A nanobody against a Paracholeplasma peptidase-domain protein

The starting design is a nanobody modelled against a peptidase S24/S26A/S26B/S26C domain-containing protein from Paracholeplasma.

Target: MIINNETLMPLIIESLNEGKLTSFKVKGQSMWPFYKDGKTSVYLKKSTYKKNDVVLFKYKGSYYLHRIKKINQHLVVCRGDGSLYKEFPNKSDIYGKVVFYEHNNKKKEEASITHQFIVCFYGLIPFKKLLFRVFK

Starting nanobody: QVQLQESGGGLVQAGGSLRLSCAASGSTSSIAFTGWYRQAPGKEREQVAGISRRGRTIYADSVKGRFTISRDNDTVYLQMNSLKPEDTAVYYCAAIVYGDGVRFDGPDYWGQGTQVTVSS

The predicted pose of the binder on its target:
Amino acid sequence: MIINNETLMPLIIESLNEGKLTSFKVKGQSMWPFYKDGKTSVYLKKSTYKKNDVVLFKYKGSYYLHRIKKINQHLVVCRGDGSLYKEFPNKSDIYGKVVFYEHNNKKKEEASITHQFIVCFYGLIPFKKLLFRVFK
Amino acid sequence: QVQLQESGGGLVQAGGSLRLSCAASGSTSSIAFTGWYRQAPGKEREQVAGISRRGRTIYADSVKGRFTISRDNDTVYLQMNSLKPEDTAVYYCAAIVYGDGVRFDGPDYWGQGTQVTVSS
């Protein structure tokens, strides 16, 4: 079944603004290796945000599901785990964070201690351009 | 449980119009979103239009400006104008219900489908 996530974004955002847990299937490779194109379902909730949260946001007219790399009173910096490029969304354009994700019928909590160690270790790997060319 | 019954399909000449109806029954207060989907022979099923409980509508780019979705109580309508041969498909009504959350991965309930055929 073909589902266009861009078409669905107004409904997803409406559901998040109502405080509901909301899910959709990931498209694209920008959250490699953790989220798999067409296979991973992400479950989001509107919340407060901190470093390493994966957030849904609007930036320069497009919607992104990327990880917060830095956040303070003045600045939000996001980047996809499988991307070299950063985004700088306004805080008001962040709609929710991933609480858990699922593929192959296995659920993984984004905030779990084990997962956060893996995310942190992945972030320390140098030469991301080469990593993506060889393994992505 | 929710049951969905489509009606209004048929044969129409290109440029013509049809109105599809989707009557919902059962636990209809649990419906968060109702959508129309279509499947042409040899193709994957695709989303055409949808309407939320709060009345927000969405459309596929291929039907914007030609199709209009609306709701009256437990019946959802799809007005299809300026029909083209490429609109030929089986049209399905589908619903997403409230549960622990709202899943846009795919609908929870499906109708049996209604054939729309647009002749050139």
């Amino acid at each position: 079944m073909i589902i266009n996530n861009e078409t669905l974004m107004p409904l997803i955002i409406e559901s998040l603004n109502e405080g509901k847990l909301t899910s959709f299937k990931v498209k694209g490779q920008s959250m490699w290796p953790f989220y798999k194109d067409g296979k991973t379902s992400v479950y989001l909730k509107k919340s407060t945000y901190k470093k390493n949260d994966v957030v849904l946001f609007k930036y320069k007219g497009s919607y992104y599901l990327h990880r917060i790399k830095k956040i303070n009173q003045h600045l939000v910096v996001c980047r996809g785990d499988g991307s070299l490029y950063k985004e700088f969304p306004n805080k008001s354009d962040i709609y929710g964070k991933v609480v858990f994700y699922e593929h192959n019928n296995k659920k993984k909590e984004e905030a779990s201690i084990t997962h956060q160690f893996i995310v942190c270790f992945y972030g320390l790997i140098p030469f991301k351009k080469l990593l993506f060319r060889v393994f992505k | 449980q929710v049951q969905l019954q489509e009606s209004g399909g048929g044969l129409v000449q290109a440029g013509g119009s049809l109105r599809l109806s989707c009557a919902a029954s059962g636990s209809t207060s649990s419906i968060a979103f109702t959508g129309w989907y279509r499947q042409a022979p040899g193709k994957e099923r695709e989303q055409v239009a949808g309407i939320s409980r709060r009345g927000r509508t969405i459309y596929a780019d291929s039907v914007k400006g030609r199709f209009t979705i609306s709701r009256d109580n437990d019946t959802v309508y799809l007005q299809m104008n300026s029909l083209k041969p490429e609109d030929t498909a089986v049209y399905y009504c589908a619903a997403i219900v409230y549960g622990d959350g709202v899943r846009f991965d795919g609908p929870d309930y499906w109708g049996q489908g209604t054939q729309v055929t647009v002749s050139s």

Numbering is sequential along each chain. The binder's CDR2 lies along a target helix, with S52, R54 and R56 facing its acidic E14 and E18. In CDR3, V102 and F104 make backbone hydrogen bonds to the target's L21 and S23, and F104 packs against target L8, L11, I12 and T22. The framework holds the target's N-terminal M1 and I2.

Every structure and binding change here is computed, not measured at the bench. Each variant is compared with the parent sequence, the best design up to that point.

1. Three CDR3 mutations come together: V to I at position 97, G to V at 101 and D to S at 105. V97 makes no steady contact, G101 grazes target L21, and D105 hydrogen-bonds to target S23 and S41. Predicted affinity goes up, and all three are kept. I97 still makes no steady contact and S105 loses the hydrogen bonds, but V101 packs against target L21, T22 and Y43. That packing is a plausible source of the gain, though it is not isolated here.

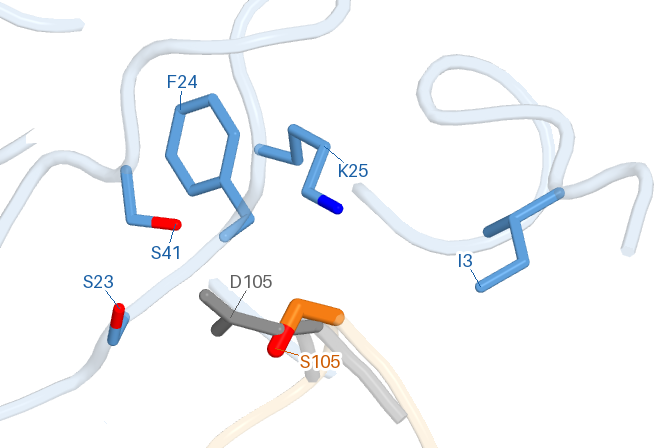
D to S at position 105 beside target S23, F24, K25 and S41, with the old side chain gray, the new one orange and the target blue. Only one of the repeated predictions is pictured each time, with dashes for its possible hydrogen bonds; the description keeps to bonds found in a majority of the models.

2. The mutations are R to K at position 54 in CDR2 and P to L at 107 in CDR3. R54 forms salt bridges with target E14 and E18, while P107 brushes target M1. Modelled in complex, the variant seems a much weaker binder. No reliable pose emerges, so the contacts cannot say which mutation is responsible.

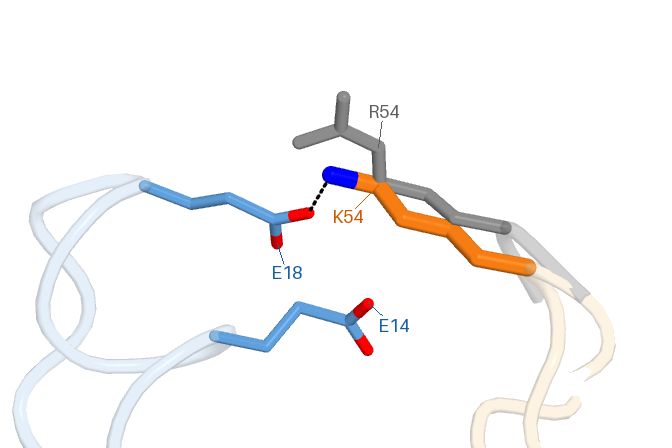
R to K at position 54, with target E14 and E18.

3. V to I at position 101 enlarges the side chain resting on target L21, T22 and Y43. Predicted binding is weaker. I101 keeps L21 and Y43 but loses T22, suggesting that the extra carbon fits poorly against this strand.

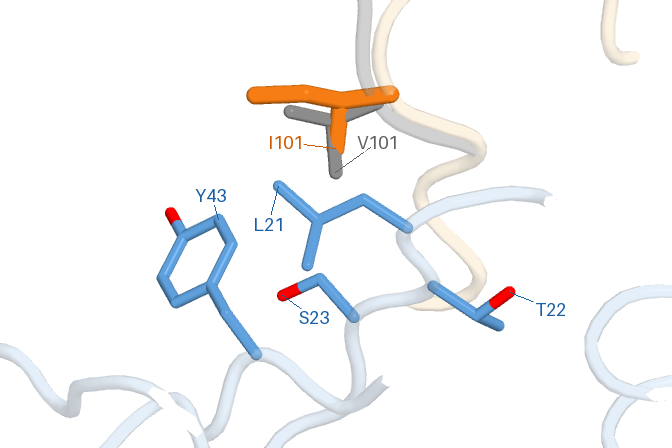
V to I at position 101, with target L21, T22, S23 and Y43.

4. R to K at position 56 in CDR2 accompanies G to E at 106 in CDR3. R56 packs on target P10 and L11 and pairs with E14; G106 skims target M1 and I3. The variant is expected to gain affinity and becomes the parent sequence. K56 keeps the packing without the salt bridge, and E106 has no steady partner. Elsewhere, binder I58 reaches target L8 and F104 reaches S15, so the helix may seat better, though neither mutation can claim the credit.

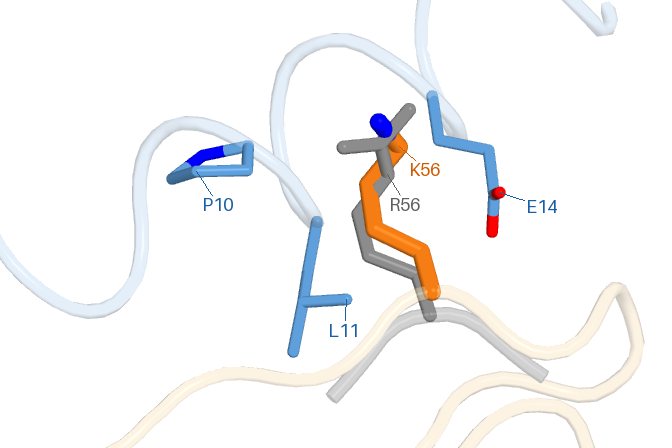
R to K at position 56, with target P10, L11 and E14.

5. Two reversions follow, K to R at position 56 and S to D at 105. K56 rests on target P10 and L11, and S105 lies loosely near target S23 to K25. The variant is predicted to be neither stronger nor weaker, so the parent sequence stands. R56 packs as lysine does, and D105 packs on target F24 and K25. Either both positions tolerate the exchange or the effects cancel.

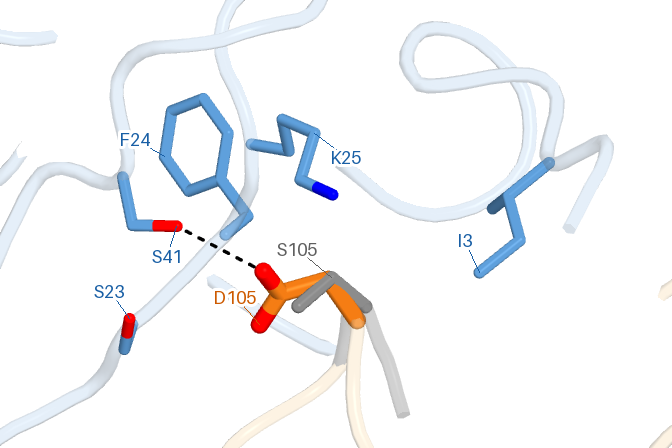
S to D at position 105, with target I3, S23, F24, K25 and S41.

6. V to I at position 101 is tried in the current parent sequence, where valine touches target L21 and Y43. Predicted affinity falls. Isoleucine touches the same pair, but binder Q47 and I58 lose target L8. The larger residue may shift the whole fit.

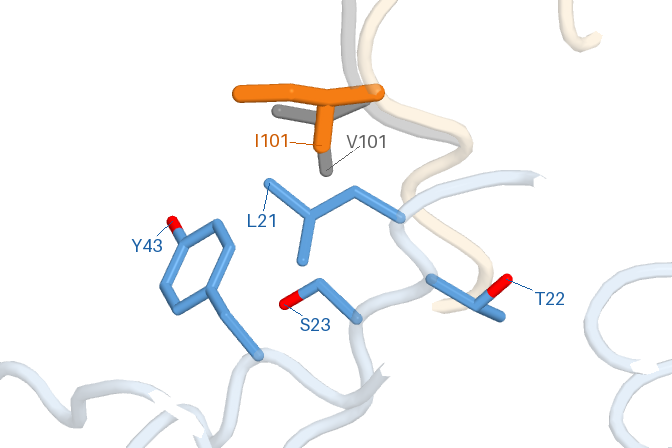
V to I at position 101, beside target L21, T22, S23 and Y43.

7. I to V at position 58 trims a CDR2 residue lying on target T7, L8 and L11. The modelled variant appears to bind more strongly and is carried forward. V58 packs on target P10 and L11, while binder F33 gains target L8 and K56 gains E14. Some framework contacts with the target's N-terminus go, but the smaller side chain may let the helix settle more comfortably.

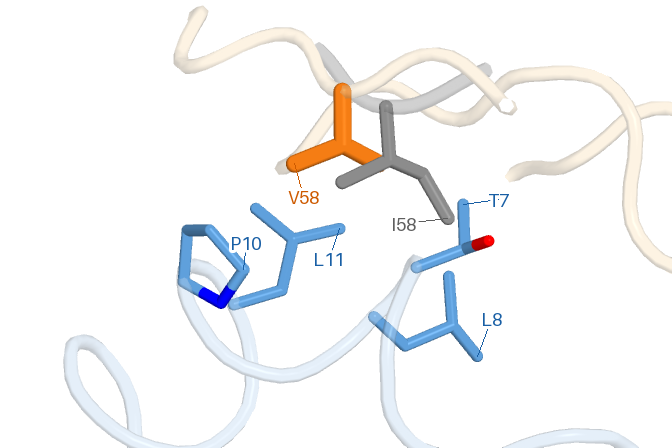
I to V at position 58, with target T7, L8, P10 and L11.

8. CDR2 takes R to Y at position 54 and Y to R at 59. R54 packs on target E14 and pairs with E18, while Y59 only grazes target T7. Computed binding is weaker. Y54 touches both glutamates and hydrogen-bonds to E18, and R59 remains peripheral. Losing a positive charge beside two acids is the likelier cause.

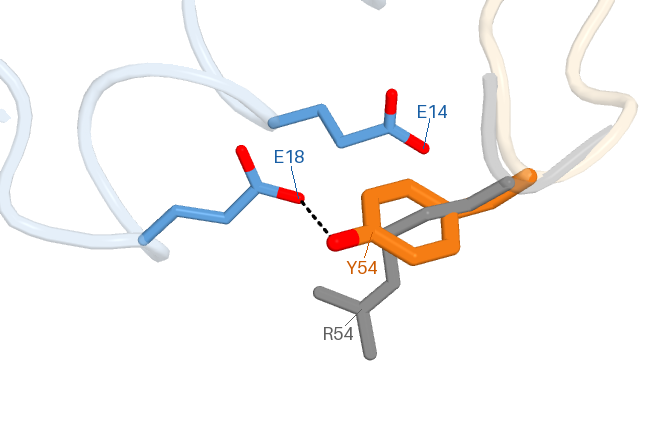
R to Y at position 54, with target E14 and E18.

9. S to D at position 52 is combined with R to K at 54. S52 hydrogen-bonds to target E14, and R54 pairs with target E18. The variant is expected to lose a great deal of affinity. K54 bridges both glutamates, but D52 gives up the hydrogen bond and packs on target L11. A carboxylate near E14 is probably unfavorable, although lysine is not cleared: both variants carrying it at 54 fare badly.

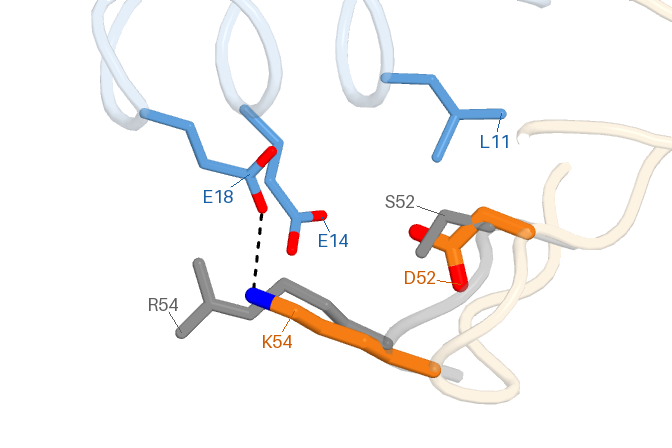
S to D at position 52 and R to K at 54, with target L11, E14 and E18.

10. V to G at position 101 removes the side chain covering target L21, T22 and Y43. This variant is predicted to be the weaker binder. Glycine scarcely reaches L21, and binder S105 and E106 lose their polar contacts with target K25. With isoleucine also worse, valine appears to be the size this site prefers.

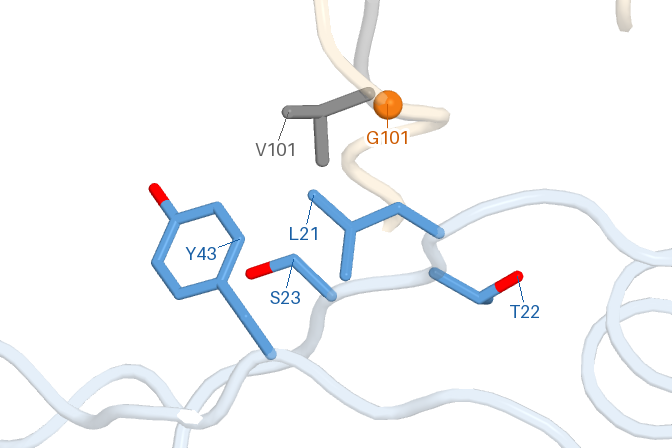
V to G at position 101, with target L21, T22, S23 and Y43.

11. The mutations are K to L at position 56 and V to S at 102. K56 lies on target P10, L11 and E14; V102 packs on target K20 and bonds to the L21 and S23 backbone. Predicted affinity drops sharply. L56 keeps the same neighbors, and S102 keeps the backbone bonds but trades K20 for target S15 and T22. The lost charge near E14, the lost nonpolar packing, or both could be responsible.

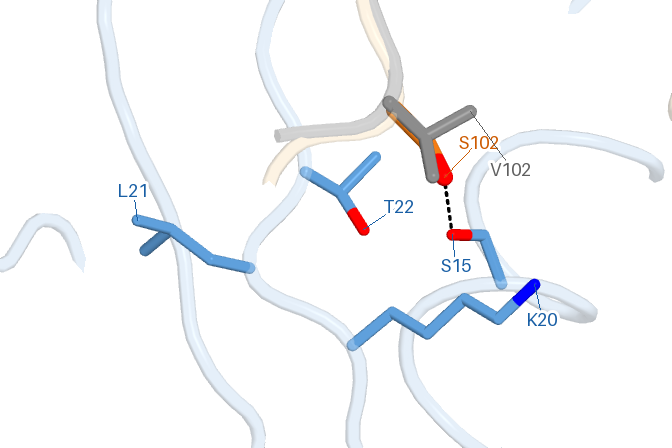
V to S at position 102, with target S15, K20, L21 and T22.

12. S to N at position 52 enlarges the residue that hydrogen-bonds to target E14. In the model, the variant seems a weaker binder. N52 keeps that bond and adds target L11, while binder V101 loses target T22. The bond alone seems insufficient, and space here may be tight.

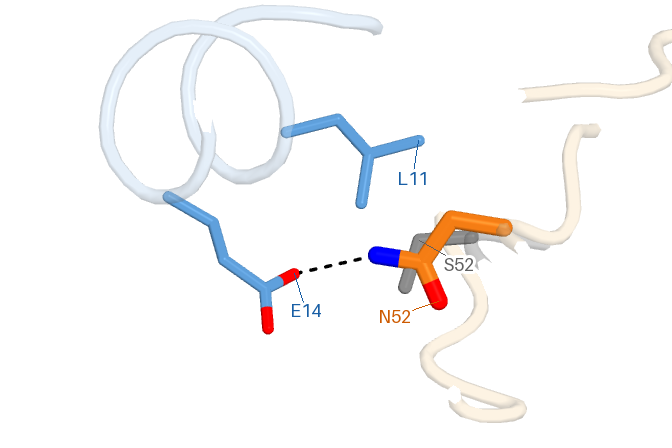
S to N at position 52, with target L11 and E14.

13. S to Y at position 52 comes with D to G at 100 in CDR3. S52 bonds to target E14, and D100 just brushes target L21. Predicted binding is far weaker, and the model cannot place the binder with confidence. A bulky ring at 52 would fit the idea of crowding, though glycine could also loosen CDR3.

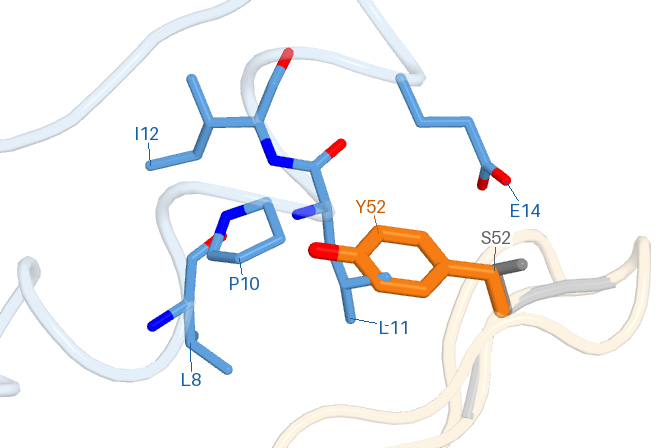
S to Y at position 52, laid onto the parent sequence's pose, with target L8, P10, L11, I12 and E14.

14. CDR3 takes D to M at position 100 and V to Q at 102. D100 sits at the edge of target L21, and V102 packs on target K20. The variant is expected to lose affinity. M100 adds no contact, while Q102 keeps the backbone bonds but, like serine, loses K20. This hints that 102 needs a nonpolar side chain, though neither replacement is tested alone.

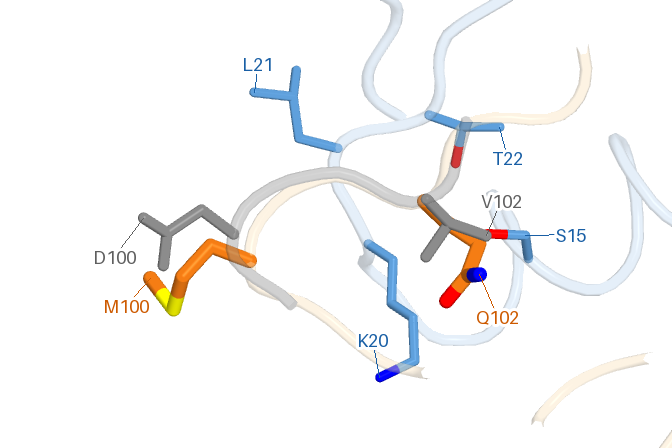
D to M at position 100 and V to Q at 102, with target S15, K20, L21 and T22.

15. G to I at position 50 adds a side chain where CDR2 hardly reaches target L11. The variant is predicted to be the stronger binder and becomes the parent sequence. I50 packs on L11, probably filling a hydrophobic gap. Other contacts shift, with binder F33 moving from target L8 to S15, and Y37 and E44 engaging target M1.

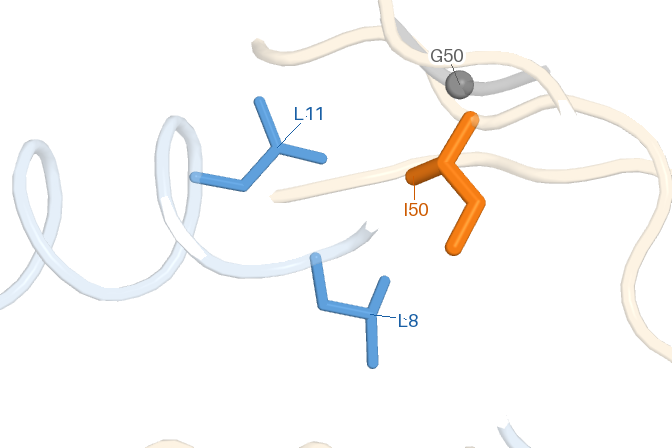
G to I at position 50, with target L8 and L11.

16. S to E at position 105 joins P to N at 107. S105 lies loosely near target S23 to K25, and P107 grazes target M1. Predicted affinity stays about the same, and neither mutation is kept. E105 hydrogen-bonds to target S23 and S41, and N107 stays marginal. Binder E44 and R45 lose bonds to the target's N-terminus, which may offset the gain.

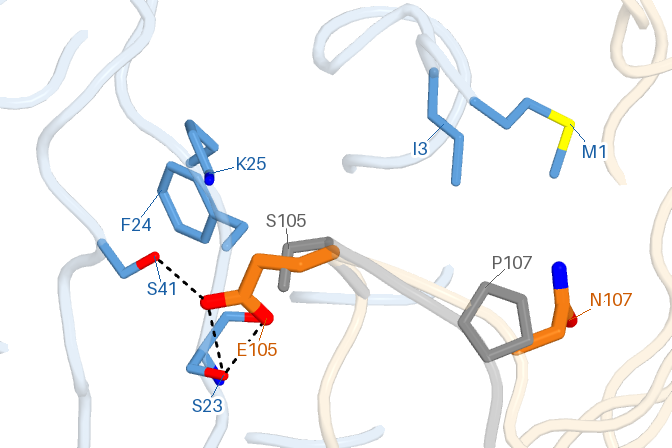
S to E at position 105 and P to N at 107, with target M1, I3, S23, F24, K25 and S41.

17. Y to F at position 59 removes a hydroxyl from a residue skimming target T7. The modelled variant seems much the same as a binder, so tyrosine stays. F59 is equally peripheral, suggesting the hydroxyl contributes little.

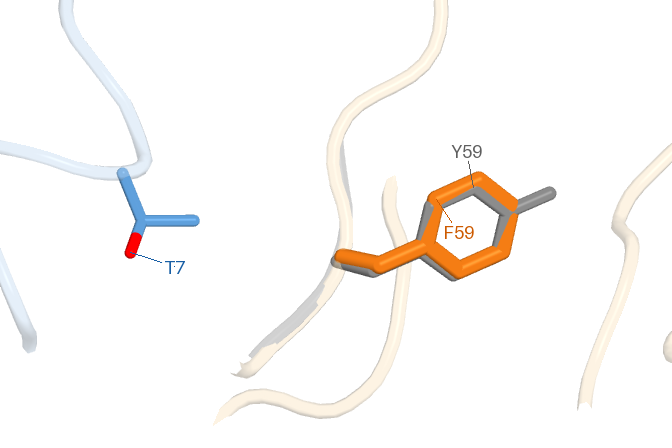
Y to F at position 59, with target T7.

The best design is variant 15, which differs from the start by I50, K56, V58, I97, V101, S105 and E106. Its modelled interface is confident, and it is predicted to bind far better than the start.

Final nanobody: QVQLQESGGGLVQAGGSLRLSCAASGSTSSIAFTGWYRQAPGKEREQVAIISRRGKTVYADSVKGRFTISRDNDTVYLQMNSLKPEDTAVYYCAAIIYGDVVRFSEPDYWGQGTQVTVSS

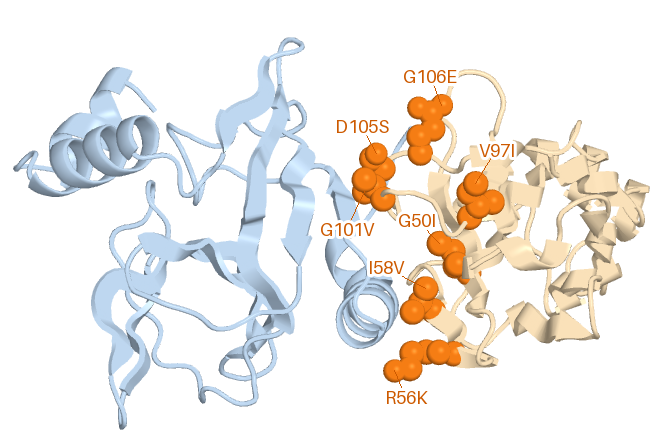
The final complex, with the target pale blue, the binder pale orange and side chains that differ from the start as orange spheres.

The predictions favor well-fitted nonpolar packing around the target's L11, from isoleucine at binder position 50, valine at 58, and the untested F33 and F104. Facing target E14 and E18, they favor a small hydrogen-bonding serine at 52, arginine at 54, and probably a basic residue at 56. Along the target strand they favor valine at 101 against L21, T22 and Y43, and probably valine at 102. The backbone bonds from binder 102 and 104, and the framework's hold on the target's N-terminus, complete the interface.

Position 105 appears tolerant, and 59 accepts phenylalanine. The models argue against larger or acidic residues at 52 and against isoleucine or glycine at 101. Less certainly, since these changes come paired with others, they disfavor replacing R54 or making 102 polar.